Biochemist: The target is an amidohydrolase-related domain-containing protein from Alteromonadaceae: MDIIDPHVHLFNLSDGHYGWLKPENPPHWPDKHTIYRDVGQSELLPPAGLNLAGFVHIEAGFDNAEPWRELDWLERHCTLPFKSVAGGDLTREDFPTVLTELRRRTSLVGVRHILDEDALRLLTNPIFQKNLALLAKHNLSFDAQFSLTDTSATHALCKVLEDIPSLRVIINHGGWPPLESNTSNWQQAFAHWRRSLSALMPYSNVAIKLSGWEMQHRGYTPTDVQATVMACVHMLDERRVMLASNFPLNTFSCSYTELWQGYDRLLTTTLKQDNSVSTQTLSLMCLLLFKNSATWYQF

The starting design is an 84-residue minibinder: MSKEEEFLEDLLFFFKYYAIREGLTREELEGYIVEQLREKLKDFDFTEEDIEEVRDILVEFAFSPLNSEKYKEAFKKLKEVFDK

Co-folded model of the target and the binder:
């Protein structure tokens, strides 16, 4: 079965700055040192039975002032089909100049400006909104990384989706769903997160990538992943959900191979009702592992 | 979304999640739902037929394929029972 991994970071430490990877700089994860190295396409090793047909590279801080340098390196280095989601500062009035340079690279498909705790402020900023409309004008996507438990930020995103219906927005990492599904408070926290999926449901120009489990909880379980997949597929649409790795950060919890084995097993188990793997099961697996990534990232 | 609609969404996902996590059969889930619904719905003017209708909707959703249409169908059916 072919797969596309829509969330990968690769590192070239000899040419890239990667300020955030340096041990003296935040974030200060205890395991950060394990990924402070060159990371290449050759490490993307799916399990037997899965074939990596392509991937989407997500900005990794190669050069924040000249983000096209990262795309230049990737286009020289990568031999698999791939797309690039570049970094950019959408709060700046000179962002259109940066975007002009980025658009000279054939791998460019979108831009990410990390939102996180600033999501409400950024999504309601007029310069930011103008630059989002510029992305839509050029048929480029926006990767939105923030917590869907932030109700105000979620409503601000809904306004953006309504005002710019041609902009494709892809929520990163499931919008940080609550994990540890065996704890007494999980159901309430998960319902709160799920309310944002309900709010997003009417908008056809939003999709979600499920990855970054290790960043929420190093010891996350298959049950945690299953709950999130189930909510996203039922609430948004089976055509708007993608499974991804967040490689190399996923190695804080498991190998690249083990992660994709887990997704394959989860989908076959979750969808195997009563008897055997059905045509519906294989169709959903193809959507979540391959077709949705190809569609939303324009392969 | 109203508080009633939030309650209906929560019912649907709670029992589907519980059935998957515990590996329940349809019959096991049916028994569990009836036990839970008598307390959760005691303040509604529901007949035993209404409780059984809610149970059947929840079981059908819990064992349905993963897709958005199955959720929309189940939610609509629940809302019709609650809006009687």

Where do they meet?

Structural biologist: On a mostly helical face of the target, where basic R194 and R195 lie beside a largely nonpolar stretch including W186, M230, H234 and M235. The binder presents its first helix, parts of its third and fourth, and the loop between those two. All structures and binding outcomes here are computed, not measured.

Biochemist: What does the binder swap L66E do?

Structural biologist: Predicted binding is far weaker. This loop leucine rests against the target's M230, H234, L271 and L284, and with glutamate the complex has no reliable arrangement. Burying a charge in that greasy patch is probably costly.

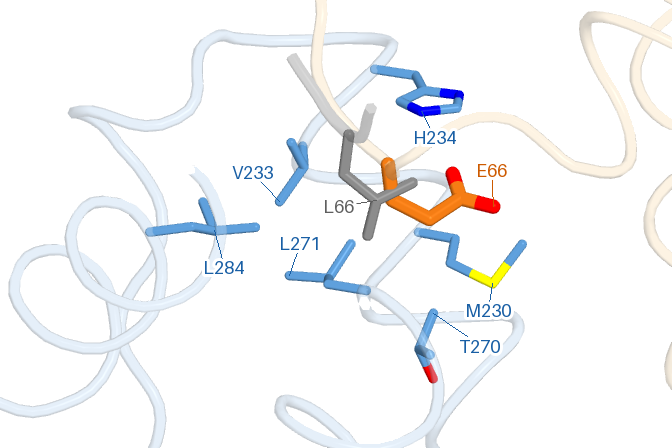
L66E near target M230, H234, L271 and L284, with the old side chain gray, the new one orange and target residues blue. Dashes in these pictures mark polar contacts in a single prediction; some don't hold up in repeat predictions, and the text doesn't count them.

Biochemist: And F61E with Y71L?

Structural biologist: Predicted affinity falls sharply. F61 in the third helix and Y71 in the fourth both lean on target H234, and Y71 also reaches M235. Without these rings, no dependable pose emerges, though either swap could be responsible.

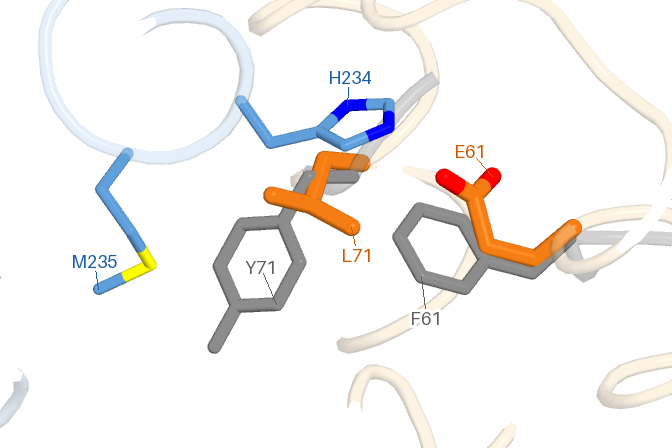
F61E and Y71L overlaid on the starting pose, beside target H234 and M235.

Biochemist: What about E6K, in the first helix?

Structural biologist: It is expected to reduce affinity greatly. E6 lies against target R195 and forms a salt bridge with it. Lysine likely turns attraction into repulsion, and the binder's placement becomes uncertain.

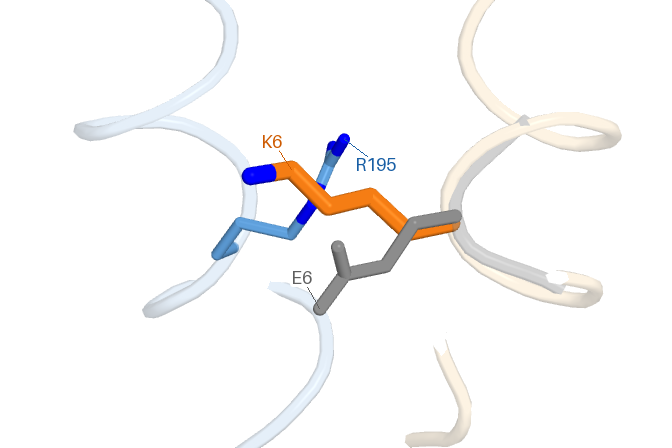
E6K overlaid on the starting pose, beside target R195.

Biochemist: Suppose E6V is paired with P65V?

Structural biologist: Predicted binding is again much weaker, with no clear docking. Valine cannot form a salt bridge with target R195. P65 only grazes the target but may shape the binder's loop, so the blame cannot be assigned.

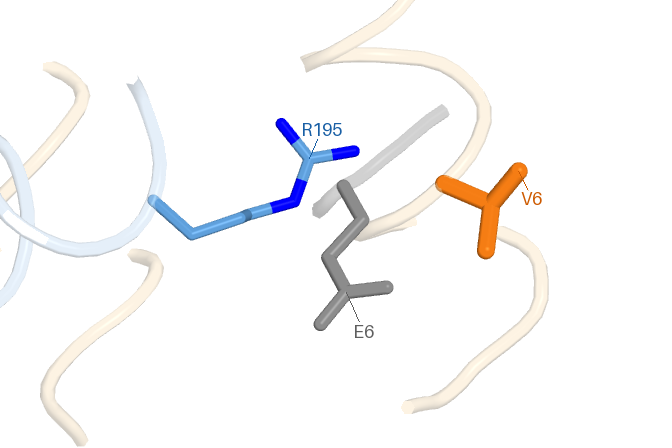
E6V overlaid on the starting pose, next to target R195.

Biochemist: How does Y71T fare?

Structural biologist: Predicted affinity drops steeply. Threonine still touches target H234 and adds hydrogen bonds to it, but misses M235. Binder E9 meanwhile picks up M235 while losing its packing on R194 and salt bridge to R195. The new bonds apparently cannot replace a broad ring.

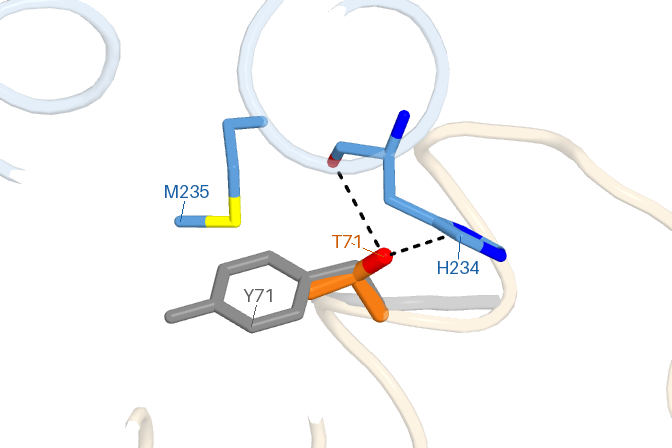
Y71T beside target H234 and M235.

Biochemist: And F63G together with L66D?

Structural biologist: The pair is expected to reduce affinity severely. Position 63 loses its backbone hydrogen bond to target Q273, and D66 trades leucine's nonpolar contacts for a hydrogen bond to H234. That echoes L66E, although glycine could also loosen the third helix.

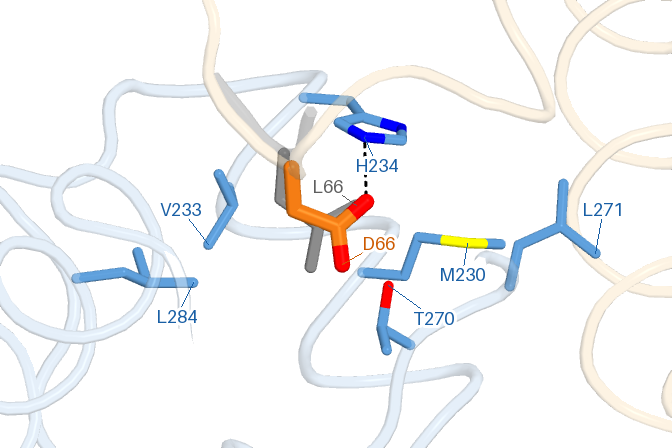
L66D among target M230, H234, L271 and L284.

Biochemist: What happens with I20V?

Structural biologist: Predicted binding is stronger, so this becomes the working design. In the first helix, isoleucine meets target Q226 and M230, whereas valine meets T270. Binder F13 leaves H234 and gains F190 and A227, while E9 shifts from R194 to M235. The smaller side chain may let the helix settle more comfortably.

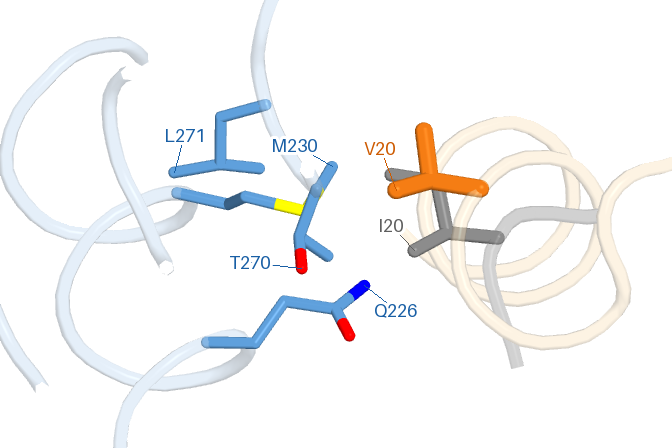
I20V near target Q226, M230 and T270.

Biochemist: On that background, L66N with S68R?

Structural biologist: Predicted affinity falls a long way. Asparagine hydrogen-bonds to target H234 but gives up leucine's contacts with M230, V233, L271 and L284. In the fourth helix, R68 exchanges serine's bonds to E238 for packing on M201 and bonds to the backbone of H234 and M235. Given the earlier designs, I suspect position 66.

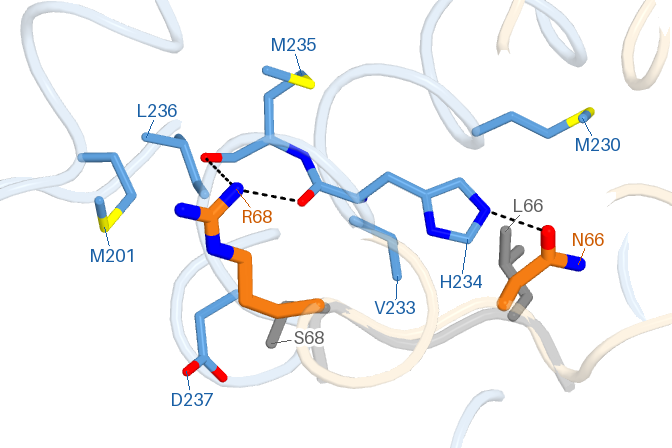
L66N and S68R near target M201, M230, H234 and M235.

Biochemist: What does E6R give?

Structural biologist: Far weaker predicted binding, and no trustworthy pose. As with lysine, a positive charge replaces the glutamate paired with target R195, which suggests this position needs an acid.

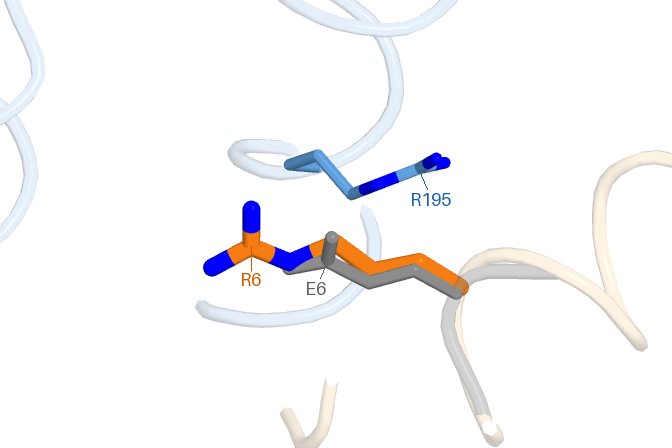
E6R overlaid on the working design's pose, beside target R195.

Biochemist: And S68R with L78I?

Structural biologist: This is expected to enhance affinity, and both swaps join the working design. Serine bonds to target E238; arginine keeps the backbone bond there, lies against M201 and acidic D237, and hydrogen-bonds to the backbone of H234. Position 78 makes no lasting target contact either way. Arginine's reach is a plausible explanation, but L78I could contribute indirectly. The result also adds to the suspicion of L66N.

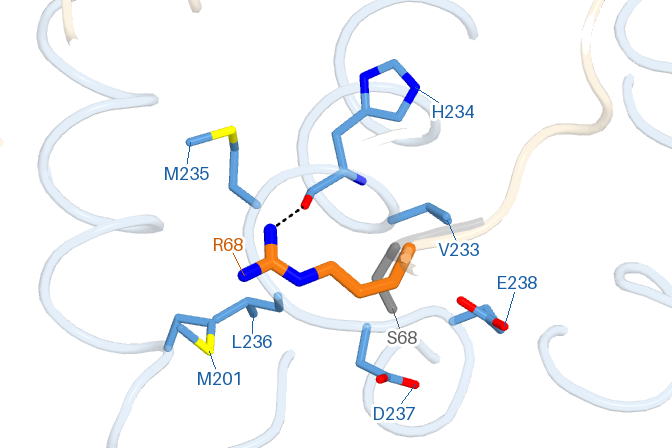
S68R near target M201, H234, D237 and E238.

Biochemist: How about E9R and Y17G, both in the first helix?

Structural biologist: Predicted affinity falls heavily. In the working design, E9 forms salt bridges with target R194 and R195, while Y17 spreads across W186, T223, Q226, A227 and M230. The altered binder docks differently, with R9 near the like-charged K291 and G17 at the target's N-terminus. Either the reversed charge or the lost ring could explain it.

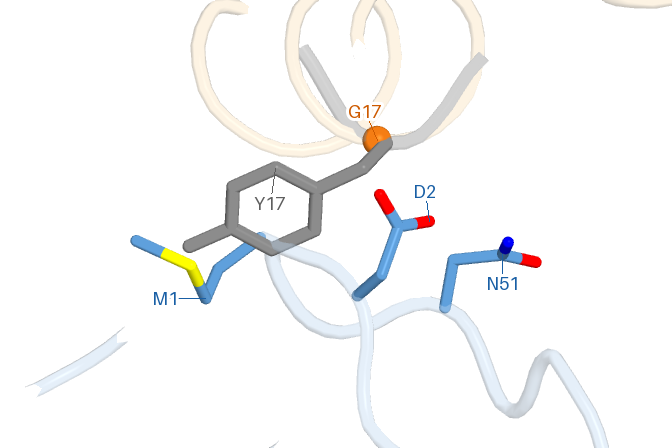
Y17G with the earlier binder superimposed, near target M1, D2 and N51.

Biochemist: And F13A with F63Y?

Structural biologist: Predicted binding is much weaker, and the pose is unresolved. F13 nestles among target W186, F190, R194, A227 and A231, a space alanine cannot fill. F63 only brushes Q273, so F13A is the likelier cause, though it is not isolated.

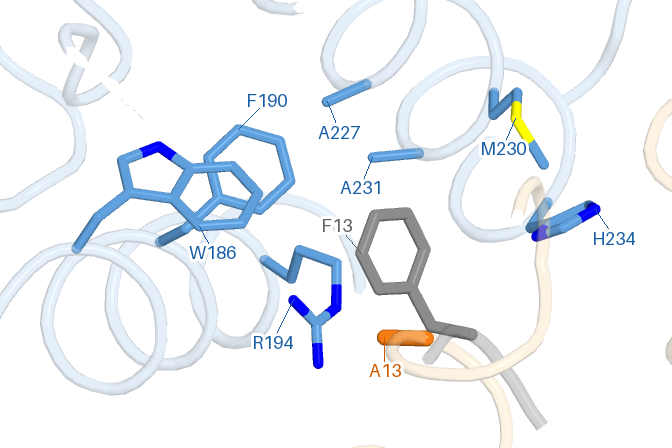
F13A overlaid on the working design's pose, among target W186, F190, R194, A227 and A231.

Biochemist: What comes of Y71Q?

Structural biologist: A large fall in predicted affinity. Glutamine touches target H234 as tyrosine does, so the local contacts explain little. Elsewhere, binder E9 loses its salt bridge to R195 and Y17 leaves T223. As with threonine, the missing ring may affect how the whole binder sits.

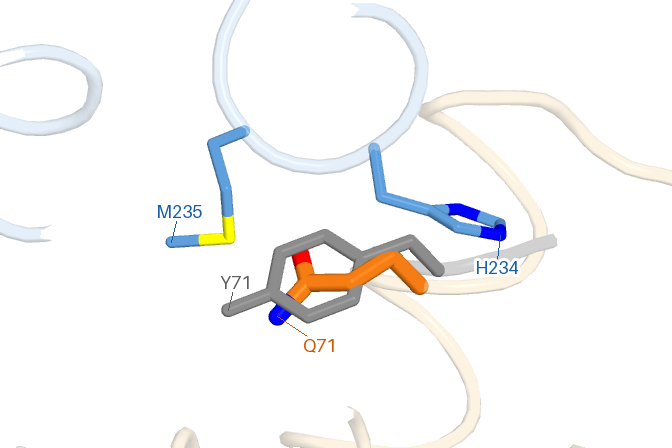
Y71Q next to target H234 and M235.

Biochemist: And E9K?

Structural biologist: It is expected to reduce affinity drastically, and no convincing complex forms. Lysine would face target R194 and R195 where glutamate pairs with them, so repulsion is the likely reason.

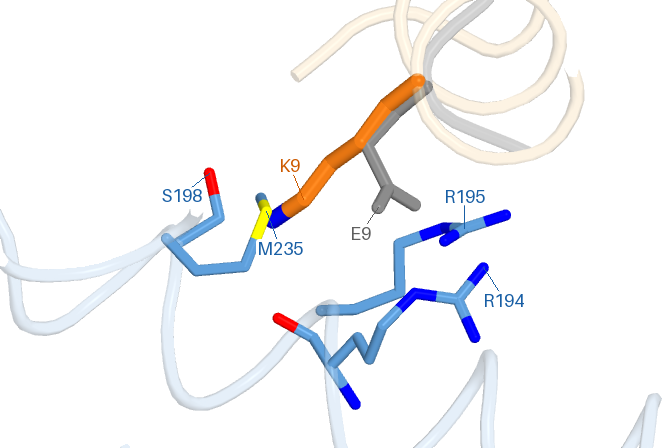
E9K overlaid on the working design's pose, near target R194, R195 and M235.

Biochemist: What about E9S with R68Q?

Structural biologist: Predicted binding is far weaker. The binder moves: S9 skims target K291 instead of pairing with the arginines, and Q68 lies on Q298 and F299, away from M201 and D237. Both swaps remove a charge, and their effects cannot be separated.

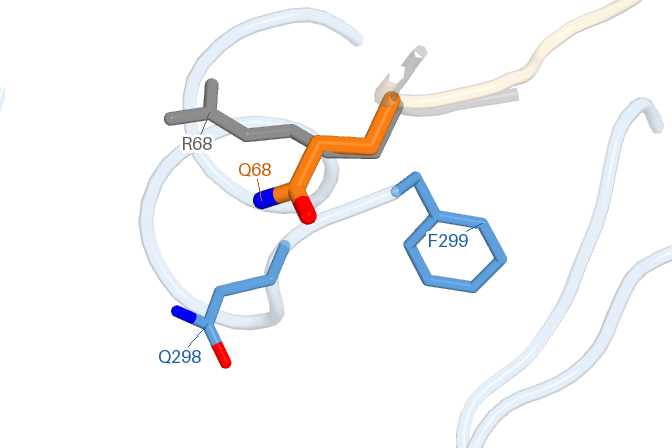
R68Q with the earlier binder superimposed, near target Q298 and F299.

Biochemist: Which design is best overall?

Structural biologist: The one carrying I20V, S68R and L78I, with a confidently modelled interface and far stronger predicted binding than the start: MSKEEEFLEDLLFFFKYYAVREGLTREELEGYIVEQLREKLKDFDFTEEDIEEVRDILVEFAFSPLNREKYKEAFKKIKEVFDK

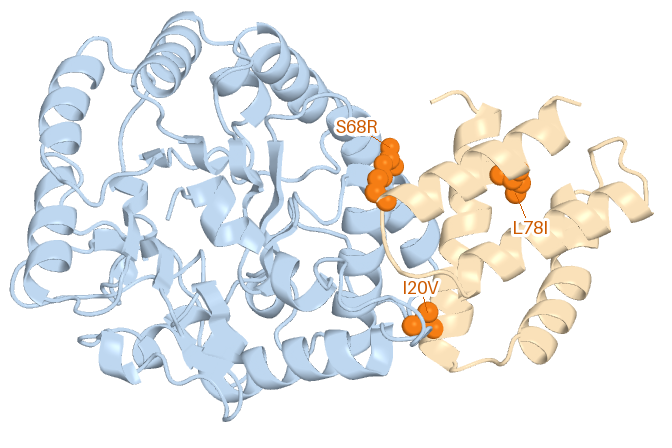
The final complex, with the target pale blue, the binder pale orange and the side chains changed from the start as orange spheres.

Biochemist: So what does this target want from a binder?

Structural biologist: The predictions favor acids at binder positions 6 and 9, facing target R194 and R195 alongside the untested D10. They favor leucine at 66 against the patch around M230, and tyrosine at 71 against H234. Aromatic F13, Y17 and F61 also appear to carry the interface, though each is changed only in combination. Valine is preferred to isoleucine at 20, and arginine at 68 is favored when accompanied by I78. The things to avoid are positive charges opposite the target's arginines, polar or acidic side chains at 66, and giving up broad nonpolar contact for an extra hydrogen bond.